The binder covers a surface formed by a helix, neighbouring strands and loops, and the N-terminus of its target, a HypC/HybG/HupF family hydrogenase formation chaperone from the TACK group.

Target sequence: MCLAVPAKVVEIVGDSAKVDFGSGVLREVNIALLEKVEKGNYVLVHAGYAIQLLDEKEAEETLRLWRELLEEAEIVGVEKDED

Starting minibinder, 80 residues: NLTAEKKRLLIESAEELLSEFFKLVTGKPDDEVPDEFEDIFDDFLDDIDDDDDFDSVAKRLTDMNTKIIKKIIEFLRRRR

Predicted starting complex, target first:
Amino acid sequence: MCLAVPAKVVEIVGDSAKVDFGSGVLREVNIALLEKVEKGNYVLVHAGYAIQLLDEKEAEETLRLWRELLEEAEIVGVEKDED
Amino acid sequence: NLTAEKKRLLIESAEELLSEFFKLVTGKPDDEVPDEFEDIFDDFLDDIDDDDDFDSVAKRLTDMNTKIIKKIIEFLRRRR
């Protein structure tokens, strides 16, 4: 099952792209699965691969949900101490 | 076309990603993924058509990811 992380493409180099997950940390991902990837696009990233291009609406919705999940996951970090 | 192998890779990786992501987010072993998440994956498989192109399959995967994320958020909130 694929829960992929949305990221913004900041640079494309051949079959790879540097992407930003919104934290300023750039990661290099493989874009060979996608036909058209351009700087400024949003992609879902899994296991070092960009697996889906998101349009602007999809990116906004996915980023909102992802942010909400990450906020809950920070609370789960506290929950690890309680479990 | 060349997208058939890409579709298979996308589908085959989906189940592993759910387990790894759930484990990363909750700190629980991957064998504790609730059956309802596997049901969502099965619904995803039922929704895709063998004739669908890669972009269509990937969009359905994105929709499934949205369902899974919402379920995990609910799970985390109910445990809080």

Each round mutates the incumbent, the best binder so far. All structures, and all verdicts on whether binding rises, falls or holds, are computed rather than measured.

## Round 1

Alanine 14 and glutamate 38 both change to phenylalanine, and isoleucine 73 to lysine. Only Ile73 has steady target contacts, with Glu68 and Leu69.

Per the model, these mutations probably impair recognition, so the starting design stays. No reliable pose emerges; a charge against target Leu69 may be costly, but either phenylalanine could share the blame.

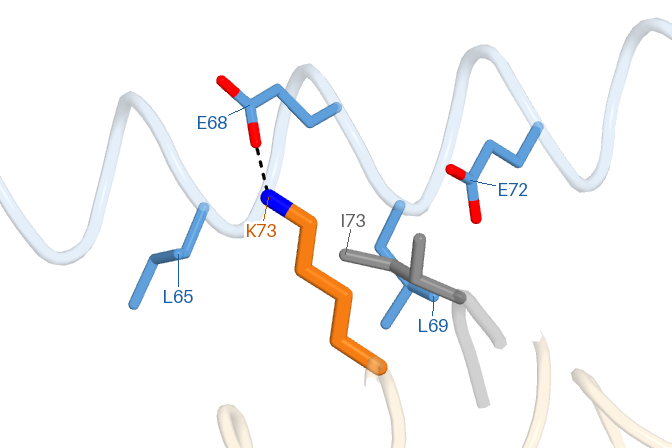
Isoleucine 73 to lysine, with the old side chain gray, the new one orange, and target Leu65, Glu68, Leu69 and Glu72 blue. The close-ups each come from a single predicted structure, whose polar contacts are dashed; the text follows the consensus of the predictions, so the two can differ.

## Round 2

Lysine 59, salt-bridged to target Glu58, becomes arginine. Threonine 66, resting on target Leu65, becomes lysine.

The variant is predicted to be about equivalent to the incumbent, which remains. Arg59 keeps the bridge and Lys66 adds one to target Glu61. An extra salt bridge need not pay, perhaps because pairing charges costs them hydration.

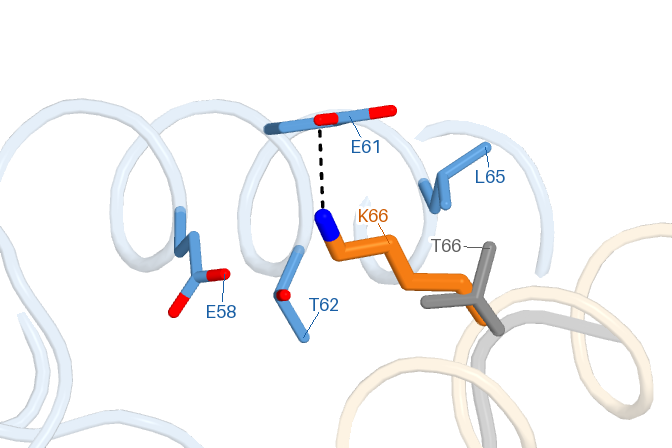
Threonine 66 to lysine, beside target Glu58, Glu61 and Leu65.

## Round 3

Threonine 66 to lysine returns, with alanine 58 to glycine and isoleucine 72 to valine. The old residues touch target Leu65, Gln52 and Leu69, respectively.

These substitutions enhance predicted affinity and are carried forward. Lys66 now bridges target Glu58 and Glu61, Gly58 only grazes Gln52, and Val72 keeps Leu69. Elsewhere, binder Glu16 gains a hydrogen bond to target His46, while binder Asp63 sits near the like-charged Glu58. Smaller side chains may let the binder settle differently, though no mutation is isolated.

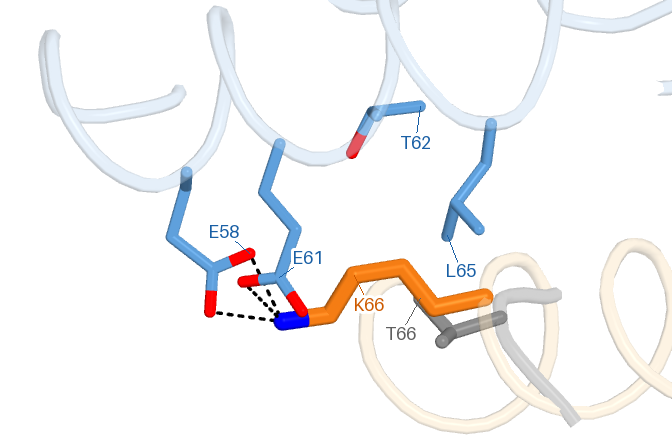
Threonine 66 to lysine, with target Glu58, Glu61, Thr62 and Leu65.

## Round 4

Leucine 24, touching target Met1, becomes methionine. Leucine 76, against target Glu72, Ala73 and Val76, becomes phenylalanine.

This variant is expected to bind more tightly and becomes the incumbent. Met24 lies on target Leu69, and Phe76 keeps leucine's partners while reaching target Val78. Both plausibly cover more nonpolar surface along the target helix.

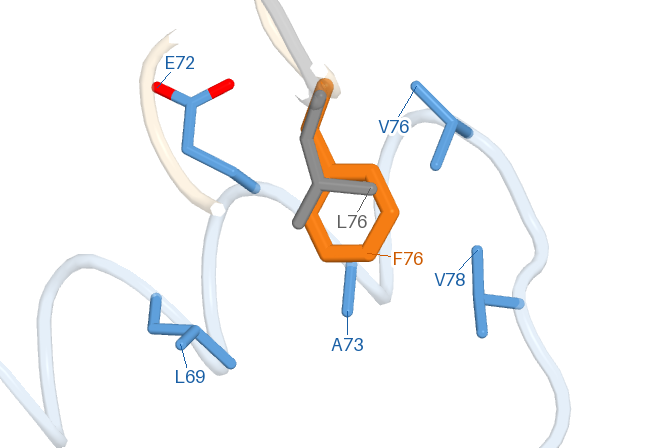
Leucine 76 to phenylalanine, among target Glu72, Ala73, Val76 and Val78.

## Round 5

Leucine 17, contacting target Leu3, Ala4 and His46, becomes tryptophan. Glycine 58, grazing target Gln52, becomes glutamine.

Calculations indicate that the pair disfavors complex formation, and it is dropped. Gln58 hydrogen-bonds to the target backbone at Ile51 and Leu53, but Trp17 misses His46, and binder Glu20 and Met24 lose earlier contacts. Added bulk may displace the binder's first helix.

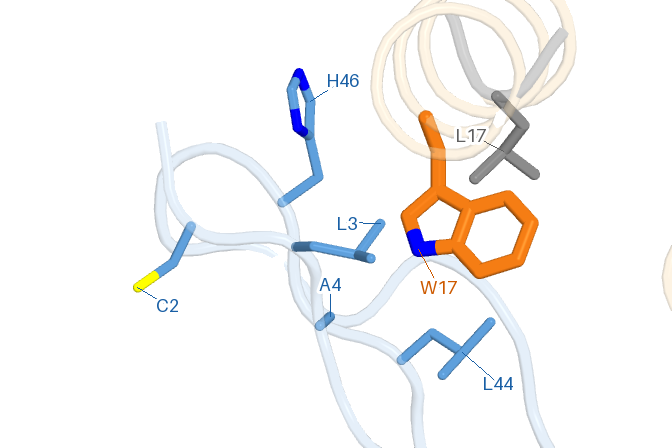
Leucine 17 to tryptophan, near target Leu3, Ala4 and His46.

## Round 6

Threonine 62 changes to leucine, valine 72 to tyrosine, and arginine 77 to isoleucine. On the target, Thr62 brushes Leu44, Gln52, Leu54 and Glu58; Val72 meets Leu69; and Arg77 bridges Glu68 and Glu72.

The model suggests severely impaired recognition, and the incumbent stands. Without a dependable pose, crowding and lost salt bridges are only plausible explanations.

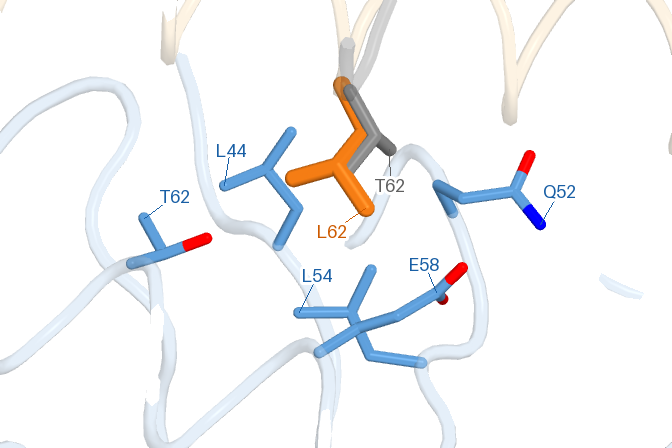
Threonine 62 to leucine, amid target Leu44, Gln52, Leu54 and Glu58.

## Round 7

Asparagine 65, hydrogen-bonded to the backbone of target Ala4, becomes glutamate. Phenylalanine 76, covering target Glu72, Ala73, Val76 and Val78, becomes isoleucine.

Against the incumbent, the prediction is worse, so neither is kept. Glu65 trades the backbone bond for one to target Trp66, Ile76 loses Ala73 and Val78, and binder Leu17 leaves target His46. Reduced packing or a partly buried charge could be responsible.

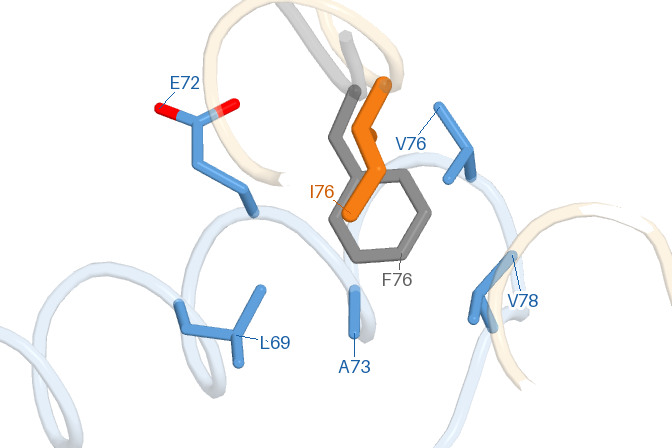
Phenylalanine 76 to isoleucine, facing target Glu72, Ala73, Val76 and Val78.

## Round 8

Glutamate 16, hydrogen-bonded to target His46, becomes aspartate. Lysine 59, skimming target Gln52, and aspartate 63, near target Glu58, both become leucine.

The substitutions reduce modelled affinity and are discarded. Leu63 removes the like-charge pairing and Leu59's backbone bonds to Gln52, but binder Asp55 loses its own bond there. Asp16 hardly reaches His46, suggesting that it is too short.

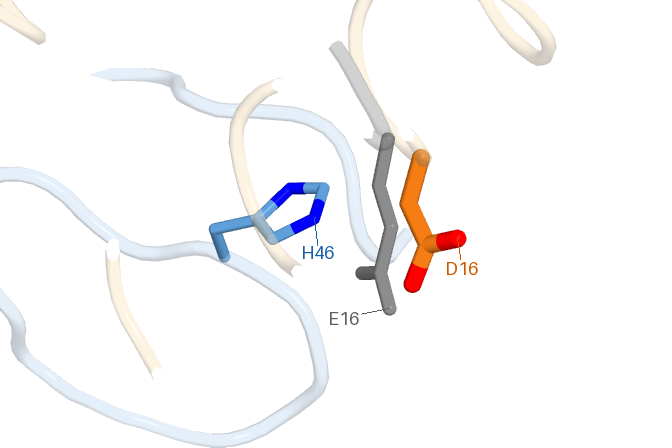
Glutamate 16 to aspartate, opposite target His46.

## Round 9

Methionine 24 changes to asparagine, isoleucine 73 to methionine, and arginine 77 to lysine. Met24 touches target Leu69, Ile73 touches Glu68 and Leu69, and Arg77 pairs with Glu68 and Glu72.

The variant is predicted to bind far less tightly than the incumbent and is set aside. It cannot be placed reliably, so contacts offer no explanation, although polar asparagine seems a poor partner for leucine.

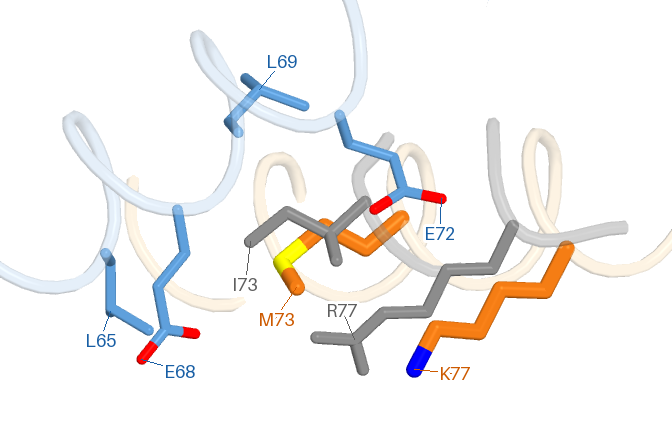
Isoleucine 73 to methionine and arginine 77 to lysine, alongside target Glu68, Leu69 and Glu72.

## Round 10

Phenylalanine 21, against target Leu3, Trp66 and Leu69, becomes methionine. Tyrosine replaces both lysine 66, which bridges target Glu58 and Glu61, and phenylalanine 76, which covers the patch around target Val76.

By calculation, this set strongly disfavors complex formation, and the incumbent holds. No trustworthy pose results. Tyrosine cannot replace lysine's charge, but the other mutations may matter too.

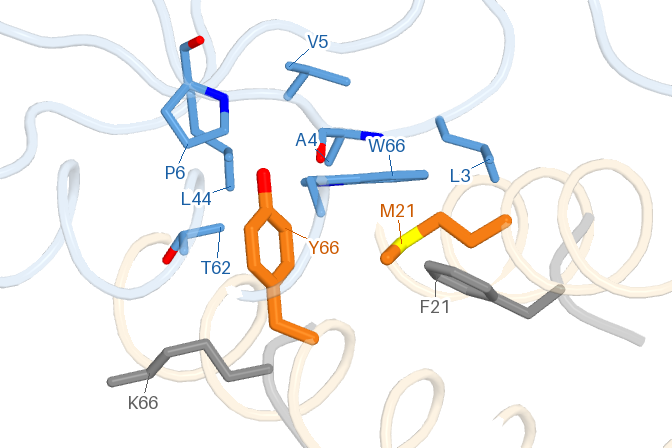
Lysine 66 to tyrosine and phenylalanine 21 to methionine, overlaid on the incumbent's pose, with target Leu3, Leu44, Thr62 and Trp66.

## Round 11

Threonine 3 changes to glutamate, leucine 17 to isoleucine, and proline 34 to arginine. Only Leu17 steadily engages the target, at Leu3, Ala4 and His46.

According to the model, recognition probably improves, and all three are adopted. Ile17 retains Ala4 and His46 but loses Leu3, while the others still lack steady partners. The contacts do not explain the gain; removing proline might stabilize the binder's second helix.

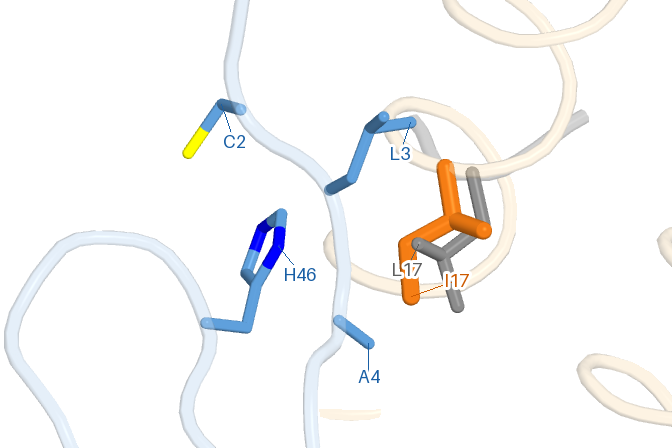
Leucine 17 to isoleucine, beside target Leu3, Ala4 and His46.

## Round 12

Glutamate 5, without a steady target partner, becomes methionine. Leucine 9, on target Leu33, becomes phenylalanine. Isoleucine 69, against target Leu65, Trp66 and Leu69, becomes leucine.

The computed comparison comes out better, giving a new incumbent. Phe9 adds target Tyr49, binder Leu69 keeps target Leu65 and Trp66, and binder Ile73 gains Leu65. Met5 remains unengaged. Aromatic packing on Tyr49 is a possible contributor.

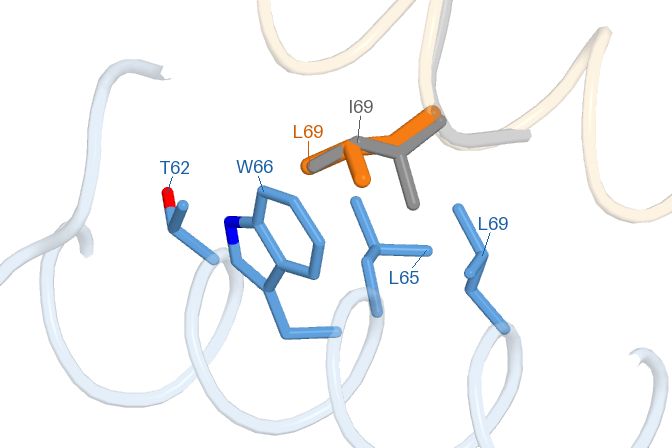
Isoleucine 69 to leucine, against target Leu65, Trp66 and Leu69.

## Round 13

Phenylalanine 21 changes to methionine, lysine 66 to glutamine, and arginine 80 to tyrosine. Phe21 touches target Leu3 and Trp66, Lys66 bridges target Glu58 and Glu61, and Arg80 bridges target Glu72 while touching Ile75.

The substitutions lower predicted affinity and are rejected. Met21 keeps phenylalanine's partners, Gln66 hydrogen-bonds to target Thr62, and Tyr80 meets target Val76 and Glu79. The lost salt bridges may outweigh these contacts, even though binder Lys59 regains Glu58.

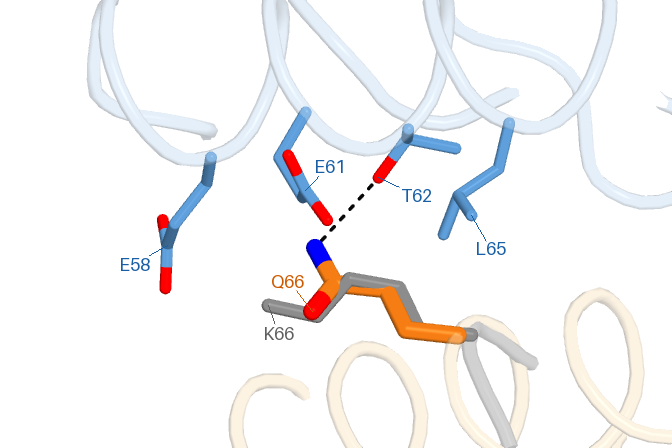
Lysine 66 to glutamine, near target Glu58, Glu61 and Thr62.

## Round 14

Leucine 10, on target Ile51, becomes tryptophan. Lysine 66, paired with target Glu58 and Glu61, becomes methionine. Leucine 69, on target Leu65 and Trp66, becomes asparagine.

Expected binding is much weaker than the incumbent's, so nothing is retained. The pose is uncertain, but extra bulk, lost charge and a polar group in a nonpolar site could each hurt.

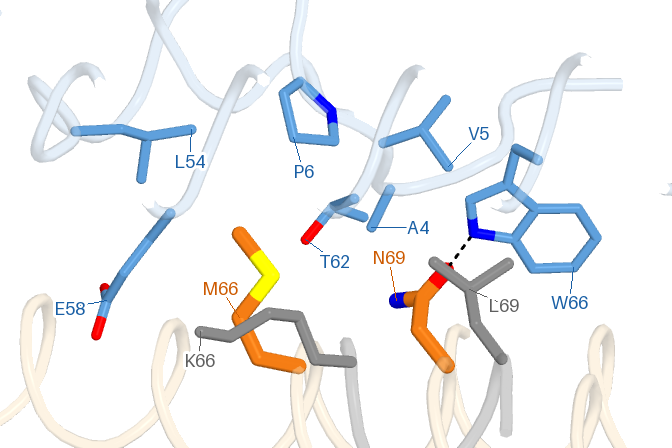
Lysine 66 to methionine and leucine 69 to asparagine, with target Leu54, Glu58, Thr62 and Trp66.

## Round 15

Lysine 6 changes to tryptophan, phenylalanine 9 to glycine, and lysine 70 to serine. Lys6 touches target Leu33 and bonds to its backbone, Phe9 covers target Leu33 and Tyr49, and Lys70 leans on target Leu65.

The calculations heavily disfavor this complex, leaving the incumbent in place. Trp6 touches Leu33 without the hydrogen bond, Gly9 loses steady contact, and Ser70 scarcely reaches Leu65. Lost packing probably matters, and glycine may also loosen the helix.

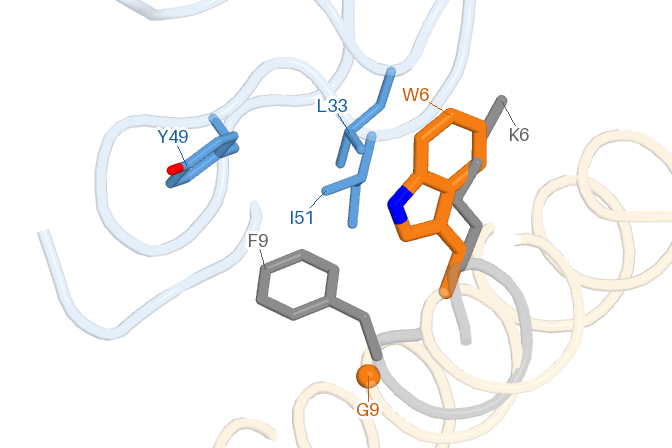
Lysine 6 to tryptophan and phenylalanine 9 to glycine, beside target Leu33, Tyr49 and Ile51.

## Round 16

Leucine 10, on target Ile51, becomes phenylalanine. Phenylalanine 21, on target Leu3 and Trp66, becomes lysine. Arginine 79, lacking steady target contact, becomes methionine.

Per the model, recognition probably suffers greatly, and the incumbent stays. Phe10 keeps Ile51 and Met79 finds target Val76, but binder Ile17 and Asp55 lose target His46 and Gln52, respectively. Lys21 lies against target Trp66 and Leu69, a nonpolar setting likely to penalize its charge.

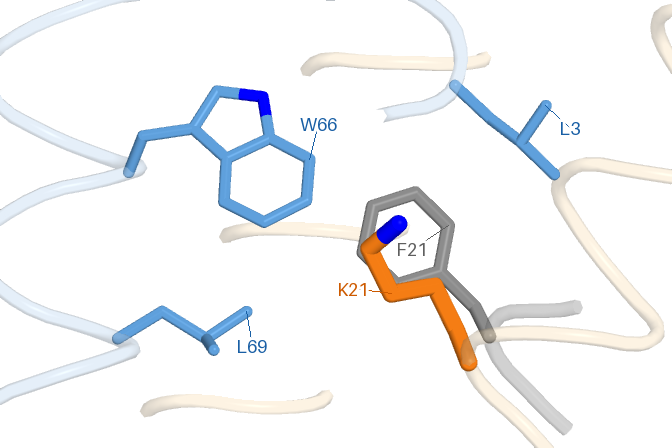
Phenylalanine 21 to lysine, among target Leu3, Trp66 and Leu69.

## What the predictions favor

The overall best design comes from round 12 and combines the mutations of rounds 3, 4, 11 and 12. It is predicted to bind far better than the start, with a confidently modelled interface.

Final sequence: NLEAMKKRFLIESAEEILSEFFKMVTGKPDDEVRDEFEDIFDDFLDDIDDDDDFDSVGKRLTDMNKKILKKVIEFFRRRR

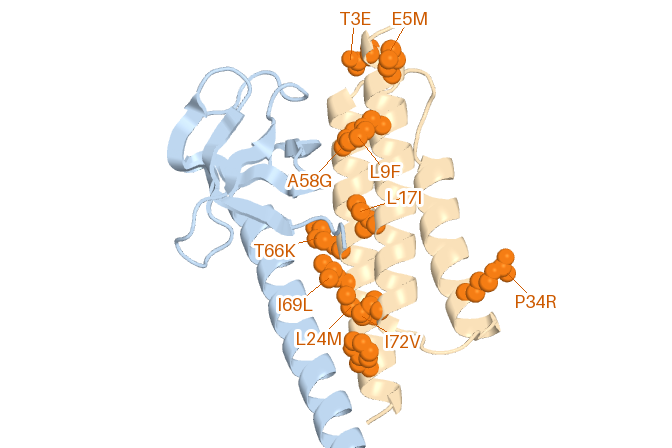
The final complex, with the target pale blue, the binder pale orange, and side chains that differ from the start as orange spheres.

The binder's first and third helices carry the interface. Because mutations come in groups, preferences at individual positions are inferences.

On the first helix, the predictions favor aromatic Phe9 over target Leu33 and Tyr49, medium-sized aliphatic residues at 10 and 17, and nonpolar Phe21 and Met24 over target Leu3, Trp66 and Leu69. On the third, they favor aliphatic side chains at 69, 72 and 73 and phenylalanine at 76, all along the target helix.

Around this packing, they favor positive charges: binder Lys66 facing target Glu58 and Glu61, and binder Arg77 and Arg80 facing the acidic patch of target Glu68 and Glu72. They also favor keeping the hydrogen bonds of binder Lys6, Glu16, Asp55 and Asn65.

They discourage added bulk at binder positions 10, 17, 58, 62 and 72, polar or charged groups at 21, 24, 69 and 73, shorter side chains at 9, 16 and 76, and removal of the positive charges facing the target's glutamates.